Designing a minibinder against an Actinomycetes ester cyclase

The binder covers a stretch of β-strands on an ester cyclase from Actinomycetes, along with nearby loop and helix residues. This surface mixes aliphatic and aromatic side chains with charged ones. The 85-residue starting design meets it mainly through its first helix and the long loop after its third helix. Every structure and binding outcome described here is computed, not measured.

Target sequence: MSYDIHATAAEGDLVTVHATMHGRQTGPLVFYTESGAVDNAFPPTGASFAMTESHWFRMREGKIFEHWANRDDLGMARQLGWLPPSPRYLLRSMWLKRQAVREVRSGR

Starting binder: MKIIKMGENLEITVEELQLLIKMIDLVDMGQREFLIKVVKKNKKKTLKILKMLGDYKSKSPPFGGPPKEQGESFSKILKEALKKV

Structure prediction before any mutation:
Amino acid sequence: MSYDIHATAAEGDLVTVHATMHGRQTGPLVFYTESGAVDNAFPPTGASFAMTESHWFRMREGKIFEHWANRDDLGMARQLGWLPPSPRYLLRSMWLKRQAVREVRSGR
Amino acid sequence: MKIIKMGENLEITVEELQLLIKMIDLVDMGQREFLIKVVKKNKKKTLKILKMLGDYKSKSPPFGGPPKEQGESFSKILKEALKKV
Repeated sequence: MSYDIHATAAEGDLVTVHATMHGRQTGPLVFYTESGAVDNAFPPTGASFAMTESHWFRMREGKIFEHWANRDDLGMARQLGWLPPSPRYLLRSMWLKRQAVREVRSGR
Repeated sequence: MKIIKMGENLEITVEELQLLIKMIDLVDMGQREFLIKVVKKNKKKTLKILKMLGDYKSKSPPFGGPPKEQGESFSKILKEALKKV
């Protein structure tokens, strides 16, 4: 996973950074809710992706006081082959999710 | 070596900014094990980045809106990751 920084801009204490995240899905990816429960699971596809991002930093007293970001995660999901999912991929996802739930319940 | 100004009193190298946004994305995606590996490989830069952080909370989860409950601060998460190195 690597990043290309394309541009930065500033207006007063507000700084924005436009970048691209590059990566490849070589393993399973599991997402969790804030409570730690399994939300979704994405079996490995072996695909590469490039996801554009805009990061926003509000600066105060020489420190990052606030941050937010916009990411093309739909574009990433399409590049990874998550969308549209094949019936086989959906079954693999359900199996992976079941395994992840078991691991959470066993303390892992 | 390229320097990027972040406001009046903060300068960051491109490499440091790349690491900063990588760690932010890993926290926002909930990828704590991968974050620990990244921090382990970049201990000195992570310590420098910590000095640049105020007490802000992660607001940008993937594929959705903001969290419903107050999240843990980004700086606290990095400090915890450093303890596991």

Each candidate makes substitutions in the parent sequence, the best binder so far.

1. L53E/F63Y is predicted to bind much more weakly. In the long loop, Leu53 rests against target Ile64, while Phe63 lies among target Phe31, Asp73, Met76 and Trp82. Glu53 only grazes the surface, and Tyr63 loses the phenylalanine's partners. Added polarity may suit these largely hydrophobic sites poorly, but either substitution could be responsible.

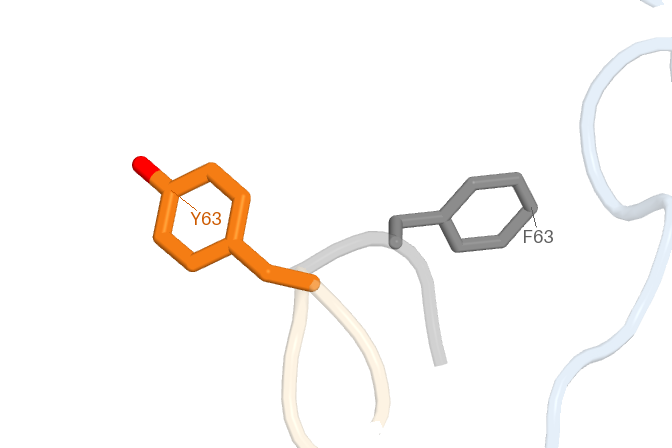
F63Y with the old binder overlaid on the new pose, old side chain gray and new orange; target residues, elsewhere blue, are too distant to draw. Throughout, dashed lines are the polar contacts of just the one model drawn; only those that persist from model to model count as bonds in the text.

2. D25Y/M29Y leaves predicted binding about the same. On the first helix, Tyr25 gives up aspartate's salt bridge to target Arg71 but removes a negative charge near target Glu53. Tyr29 adds a hydrogen bond to target Asp73. Gains and losses may cancel.

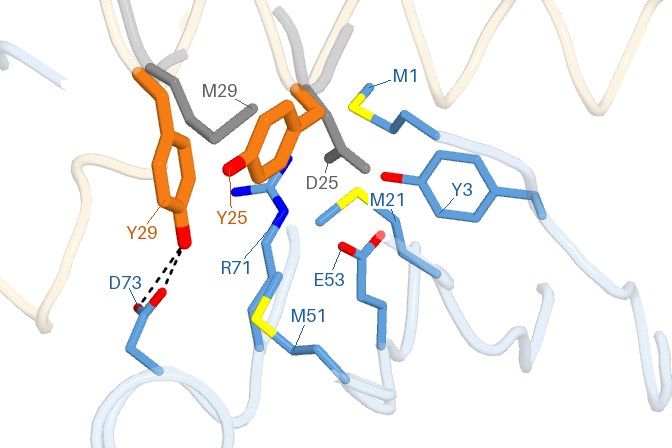
D25Y/M29Y with target Tyr3, Glu53, Arg71 and Asp73.

3. I24N/Q31L is computed to be roughly neutral. Asn24 on the first helix keeps target His67 but loses Phe57, and loop residue 31 loses its hydrogen bond to the target's Val30 backbone. New contact between binder Phe34 and target Leu29 may compensate.

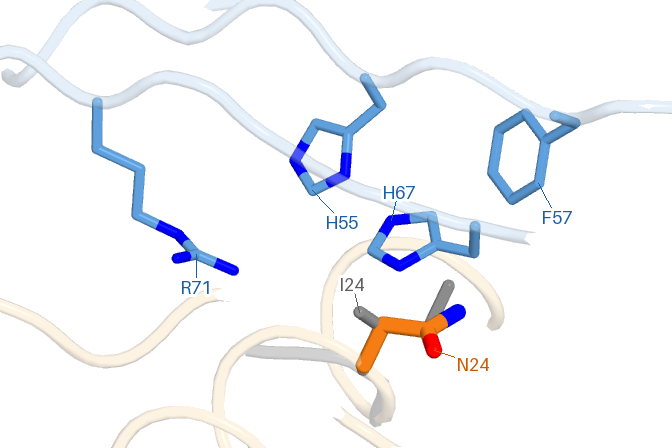
I24N with target His55, Phe57, His67 and Arg71.

4. L20P/I24V is strongly disfavored by the calculation, which yields no reliable placement. Both original side chains touch target Phe57. Proline lacks the backbone hydrogen-bond donor a helix needs, so it plausibly distorts the first helix.

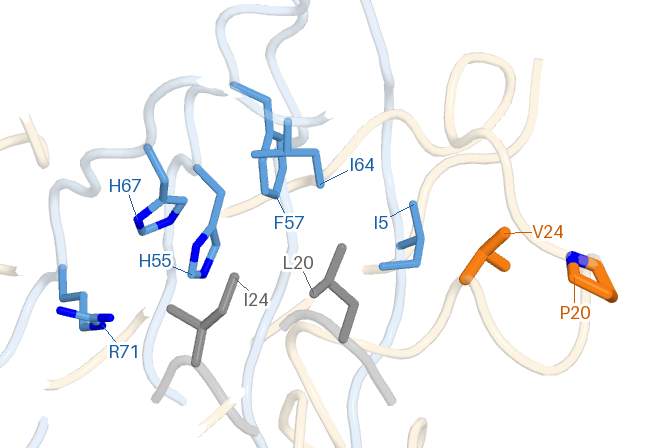
L20P/I24V overlaid on the parent's pose, near target Phe57, Ile64 and His67.

5. P62T/K68Y makes little computed difference. The long loop loses Pro62's contact with target Phe31, Lys68's glancing approach to target Glu34, and Phe63's backbone hydrogen bond to target Asp73. These appear dispensable here.

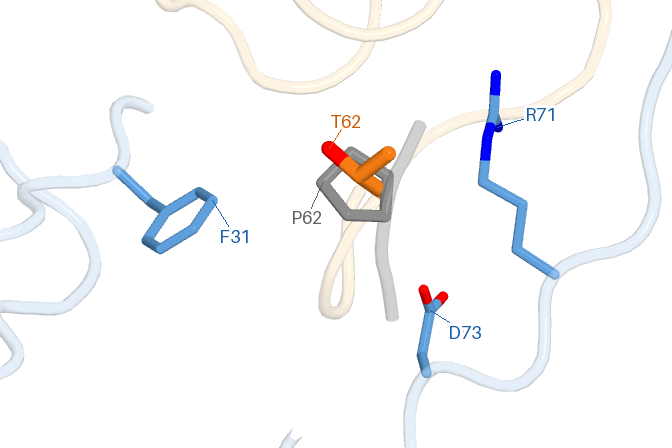
P62T with target Phe31, Arg71 and Asp73.

6. L47I/K48E is neither favored nor disfavored by the calculation. These third-helix positions make no lasting target contact before or after. Some polar contacts disappear elsewhere, including binder Lys59's salt bridge to target Glu66, without evident cost.

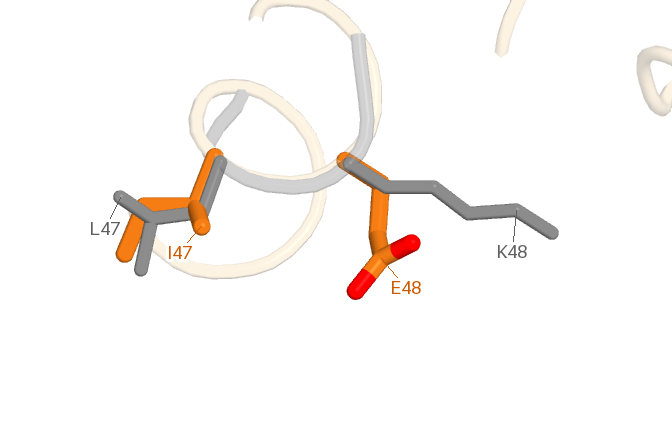
L47I/K48E, with no target residue near enough to draw.

7. L26H/Y56S is computed to be highly unfavorable, leaving the binder's position uncertain. In the parent sequence, Leu26 touches target Met1, and loop residue Tyr56 lies along the target strand from Ile64 to His67. Serine probably cannot replace that broad ring surface, though His26 may also contribute.

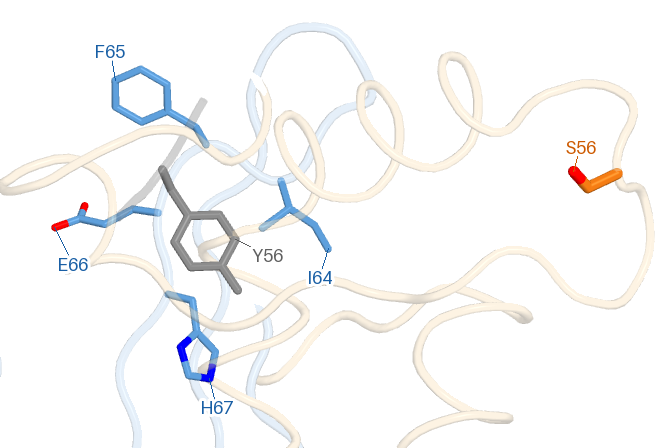
Y56S overlaid on the parent's pose, beside target Ile64 through His67.

8. I21Y/Q31V is predicted to bind far more weakly. Helix residue Ile21 meets target Tyr3 and His55; tyrosine also reaches target Val17, Ala19 and Phe57. However, Val31 loses the hydrogen bond to target Val30, and binder Lys51 and Ser60 lose backbone hydrogen bonds. The bulky ring may gain local contact while disturbing the wider fit.

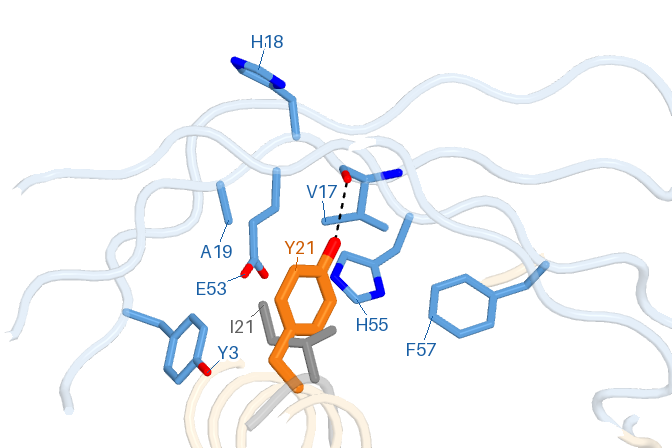
I21Y with target Tyr3, Val17, Ala19, His55 and Phe57.

9. K22R/Y56F is predicted to bind more tightly and becomes the parent sequence. Arg22 on the first helix stays against target Met1 and Tyr3, without lysine's hydrogen bond to the Met1 backbone. Phe56 covers the same strand as tyrosine, suggesting that the hydroxyl is unnecessary. The contacts do not explain the gain.

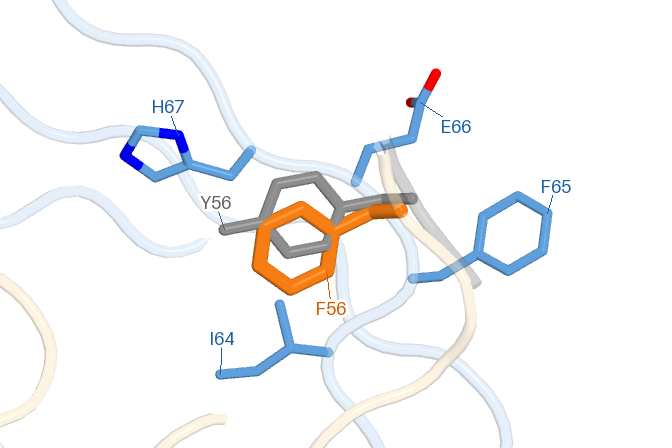
Y56F with target Ile64, Phe65, Glu66 and His67.

10. L20E/L53D is heavily disfavored by the calculation, and no dependable complex emerges. Carboxylates replace leucines that lie against target Phe57 and near target Ile64, respectively. Removing water from charges beside these hydrophobic residues is probably costly.

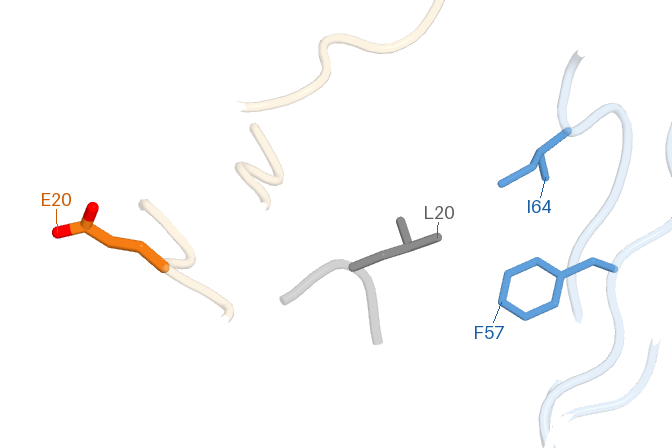
L20E overlaid on the parent's pose, beside target Phe57 and Ile64.

11. L17W/Q31W is predicted to bind more weakly. Helix residue Leu17 meets target Ile5 and Val17, whereas tryptophan meets Val15, Val17 and Phe57. Binder Met6 loses target Phe57 and Ile64, which suggests crowding. Trp31 adds contact with target Leu29 and Phe31, without rescuing the pair.

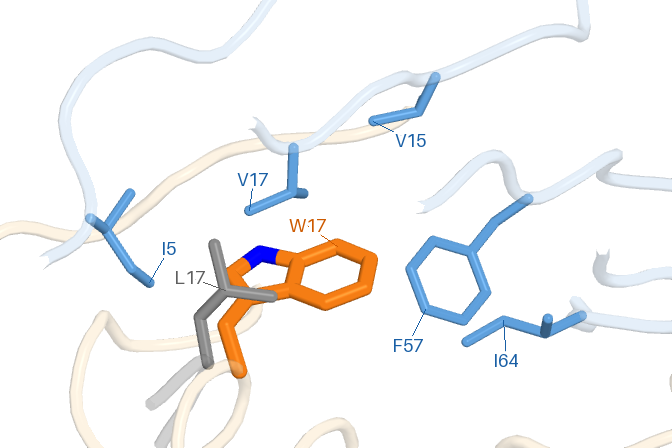
L17W with target Ile5, Val15, Val17 and Phe57.

12. Q31I/F63W is computed to be unfavorable. Trp63 retains target Asp73 and Trp82 but loses Phe31, while Ile31 drops the hydrogen bond to target Val30. Since candidate 3 tolerates losing that bond, the larger ring is the likelier cause.

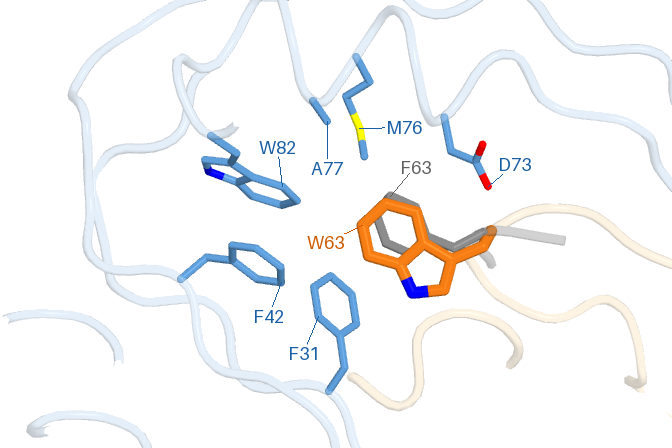
F63W with target Phe31, Asp73, Met76 and Trp82.

13. Q18K/D25T leaves the prediction essentially unchanged. On the first helix, Lys18 preserves glutamine's hydrogen bond to the target's Tyr3 backbone. Thr25 hydrogen-bonds to target Tyr3 and Arg71, so a neutral polar group can apparently stand in for the salt bridge.

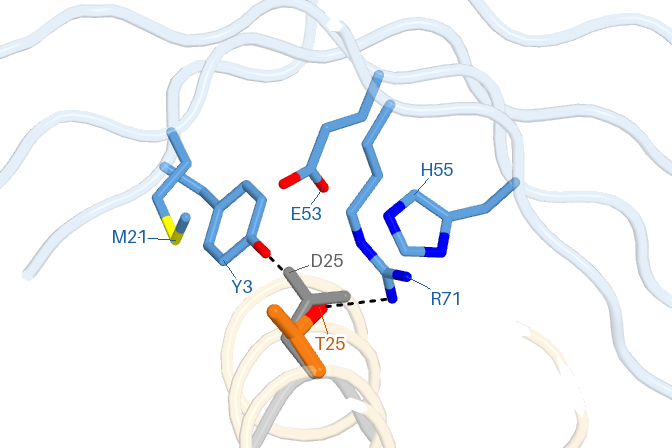
D25T with target Tyr3, Met21, Glu53 and Arg71.

14. M52V/L53P is predicted to bind much more weakly. Met52, ending the third helix, makes a backbone-to-backbone hydrogen bond with target Ile64 that Val52 lacks. Pro53 touches target Phe65, but binder Met6 loses target Val15 and Ile64. Both new residues restrict the backbone and may spoil its pairing with the strand.

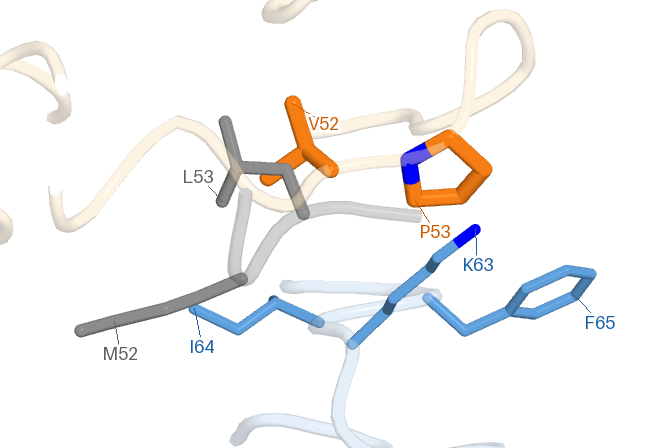
M52V/L53P with target Lys63, Ile64 and Phe65, the old binder overlaid on the new pose.

15. I21L/P62F is computed to be about neutral. Leu21 keeps isoleucine's partners and adds target Phe57, while Phe62 trades target Phe31 for Met51, Arg71 and Met76. Both hydrophobic replacements seem to fit, but the added contact brings no clear benefit.

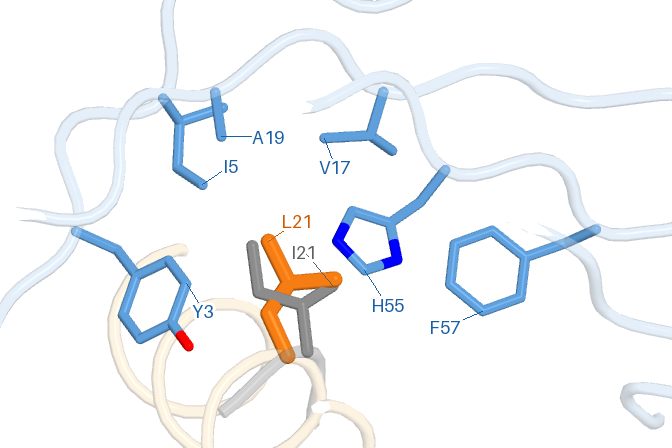
I21L with target Tyr3, His55 and Phe57.

16. I24L/L53V is favored by the calculation and joins K22R/Y56F in the parent sequence. Leu24 keeps target Phe57 and His67, and Val53 settles against target Ile64, which the parent's leucine only brushes. Better hydrophobic fit is a plausible reason, although neither substitution can be credited alone.

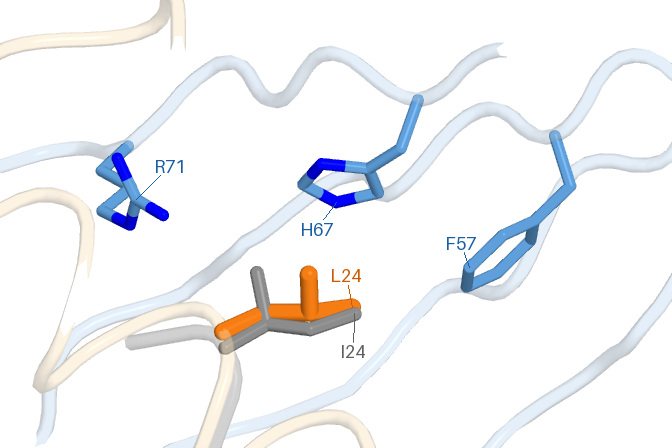
I24L with target Phe57, His67 and Arg71.

17. L24P/D25E is computed to be very unfavorable. Glu25 keeps the salt bridge to target Arg71, but Pro24 loses target Phe57 and His67. The binder shifts, and its Leu17 and Gln18 leave target Ile5. As in candidate 4, proline probably disrupts the helix.

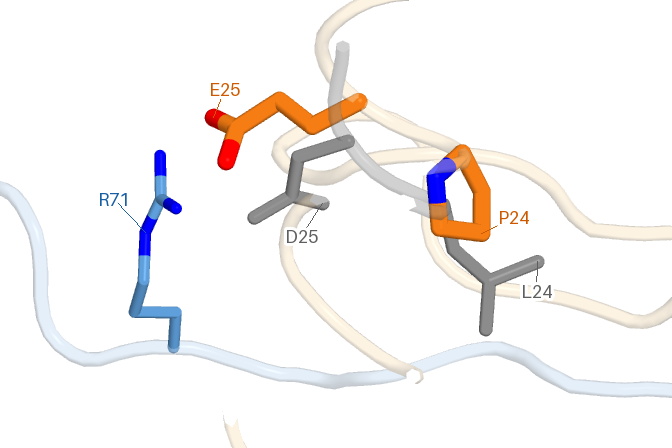
L24P/D25E with target Arg71, the old binder overlaid on the new pose.

18. G30N/P62F is predicted to bind about as tightly as the parent sequence. Unlike glycine, loop residue Asn30 hydrogen-bonds to the target's Tyr32 backbone, and Phe62 again reaches target Met51, Arg71 and Met76. The contacts do not reveal why no gain follows.

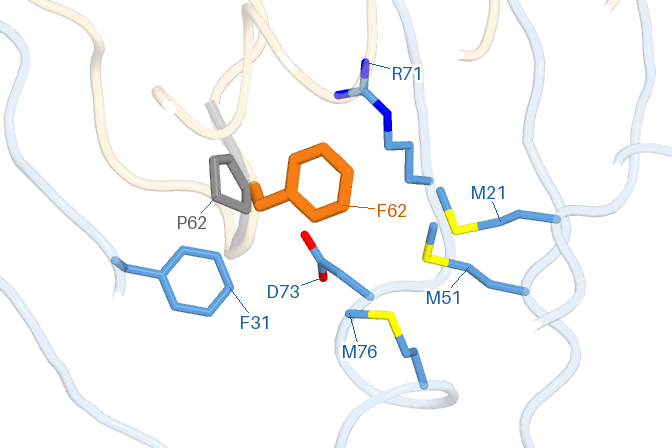
P62F with target Phe31, Met51, Arg71 and Met76.

19. Q18M/V53N is strongly disfavored by the calculation, with no trustworthy binding arrangement. Methionine cannot reproduce Gln18's hydrogen bonding to the target's Tyr3 backbone, and asparagine puts a polar amide where valine meets target Ile64. Either could account for the result.

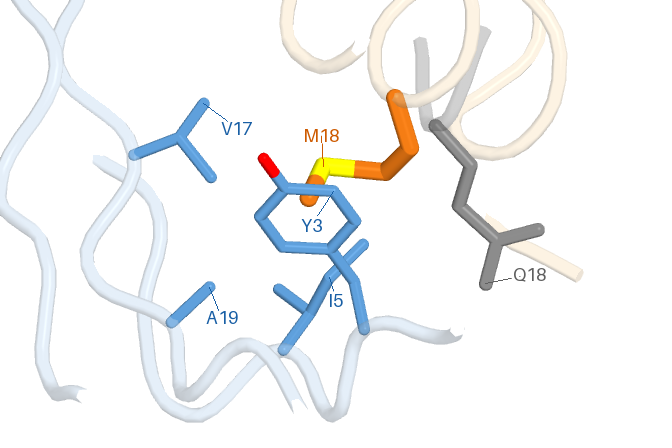
Q18M overlaid on the parent's pose, near target Tyr3, Ile5, Val17 and Ala19.

The best design is candidate 16, which carries K22R/I24L/L53V/Y56F. It is predicted to bind more tightly than the starting design, and its interface is modelled with confidence.

Final binder: MKIIKMGENLEITVEELQLLIRMLDLVDMGQREFLIKVVKKNKKKTLKILKMVGDFKSKSPPFGGPPKEQGESFSKILKEALKKV

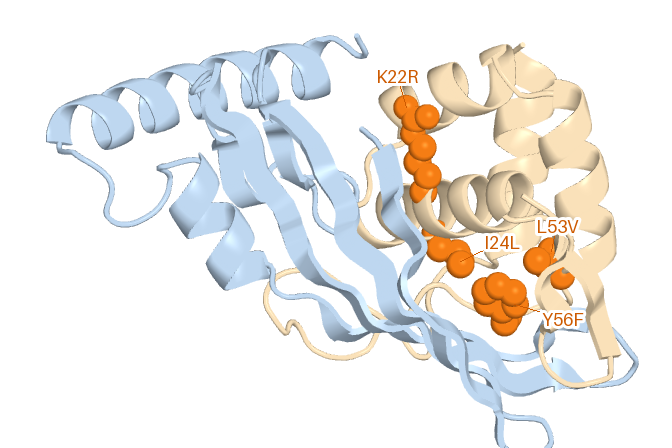
The final complex, with the target pale blue, the binder pale orange and the substituted side chains as orange spheres.

The predictions favor an unbroken first helix with medium-sized aliphatic side chains at binder positions 17, 20, 21 and 24, facing the target's strands around Val17, His55 and Phe57. Beside them, they accept hydrogen-bonding glutamine or lysine at 18, and aspartate, threonine or tyrosine at 25. The best design has arginine at 22.

In and around the long loop, they favor backbone pairing of binder residues 52 and 54 with target Ile64, a compact hydrophobic residue at 53, and phenylalanine at 56 and 63. Binder position 62 is permissive.

Because substitutions come in pairs, individual preferences remain inferences. With that limit, the predictions argue against proline in the first helix or at 53, charge at 20, polar residues at 53, bulky rings at 17 or 21, losing the ring at 56, and enlarging the one at 63.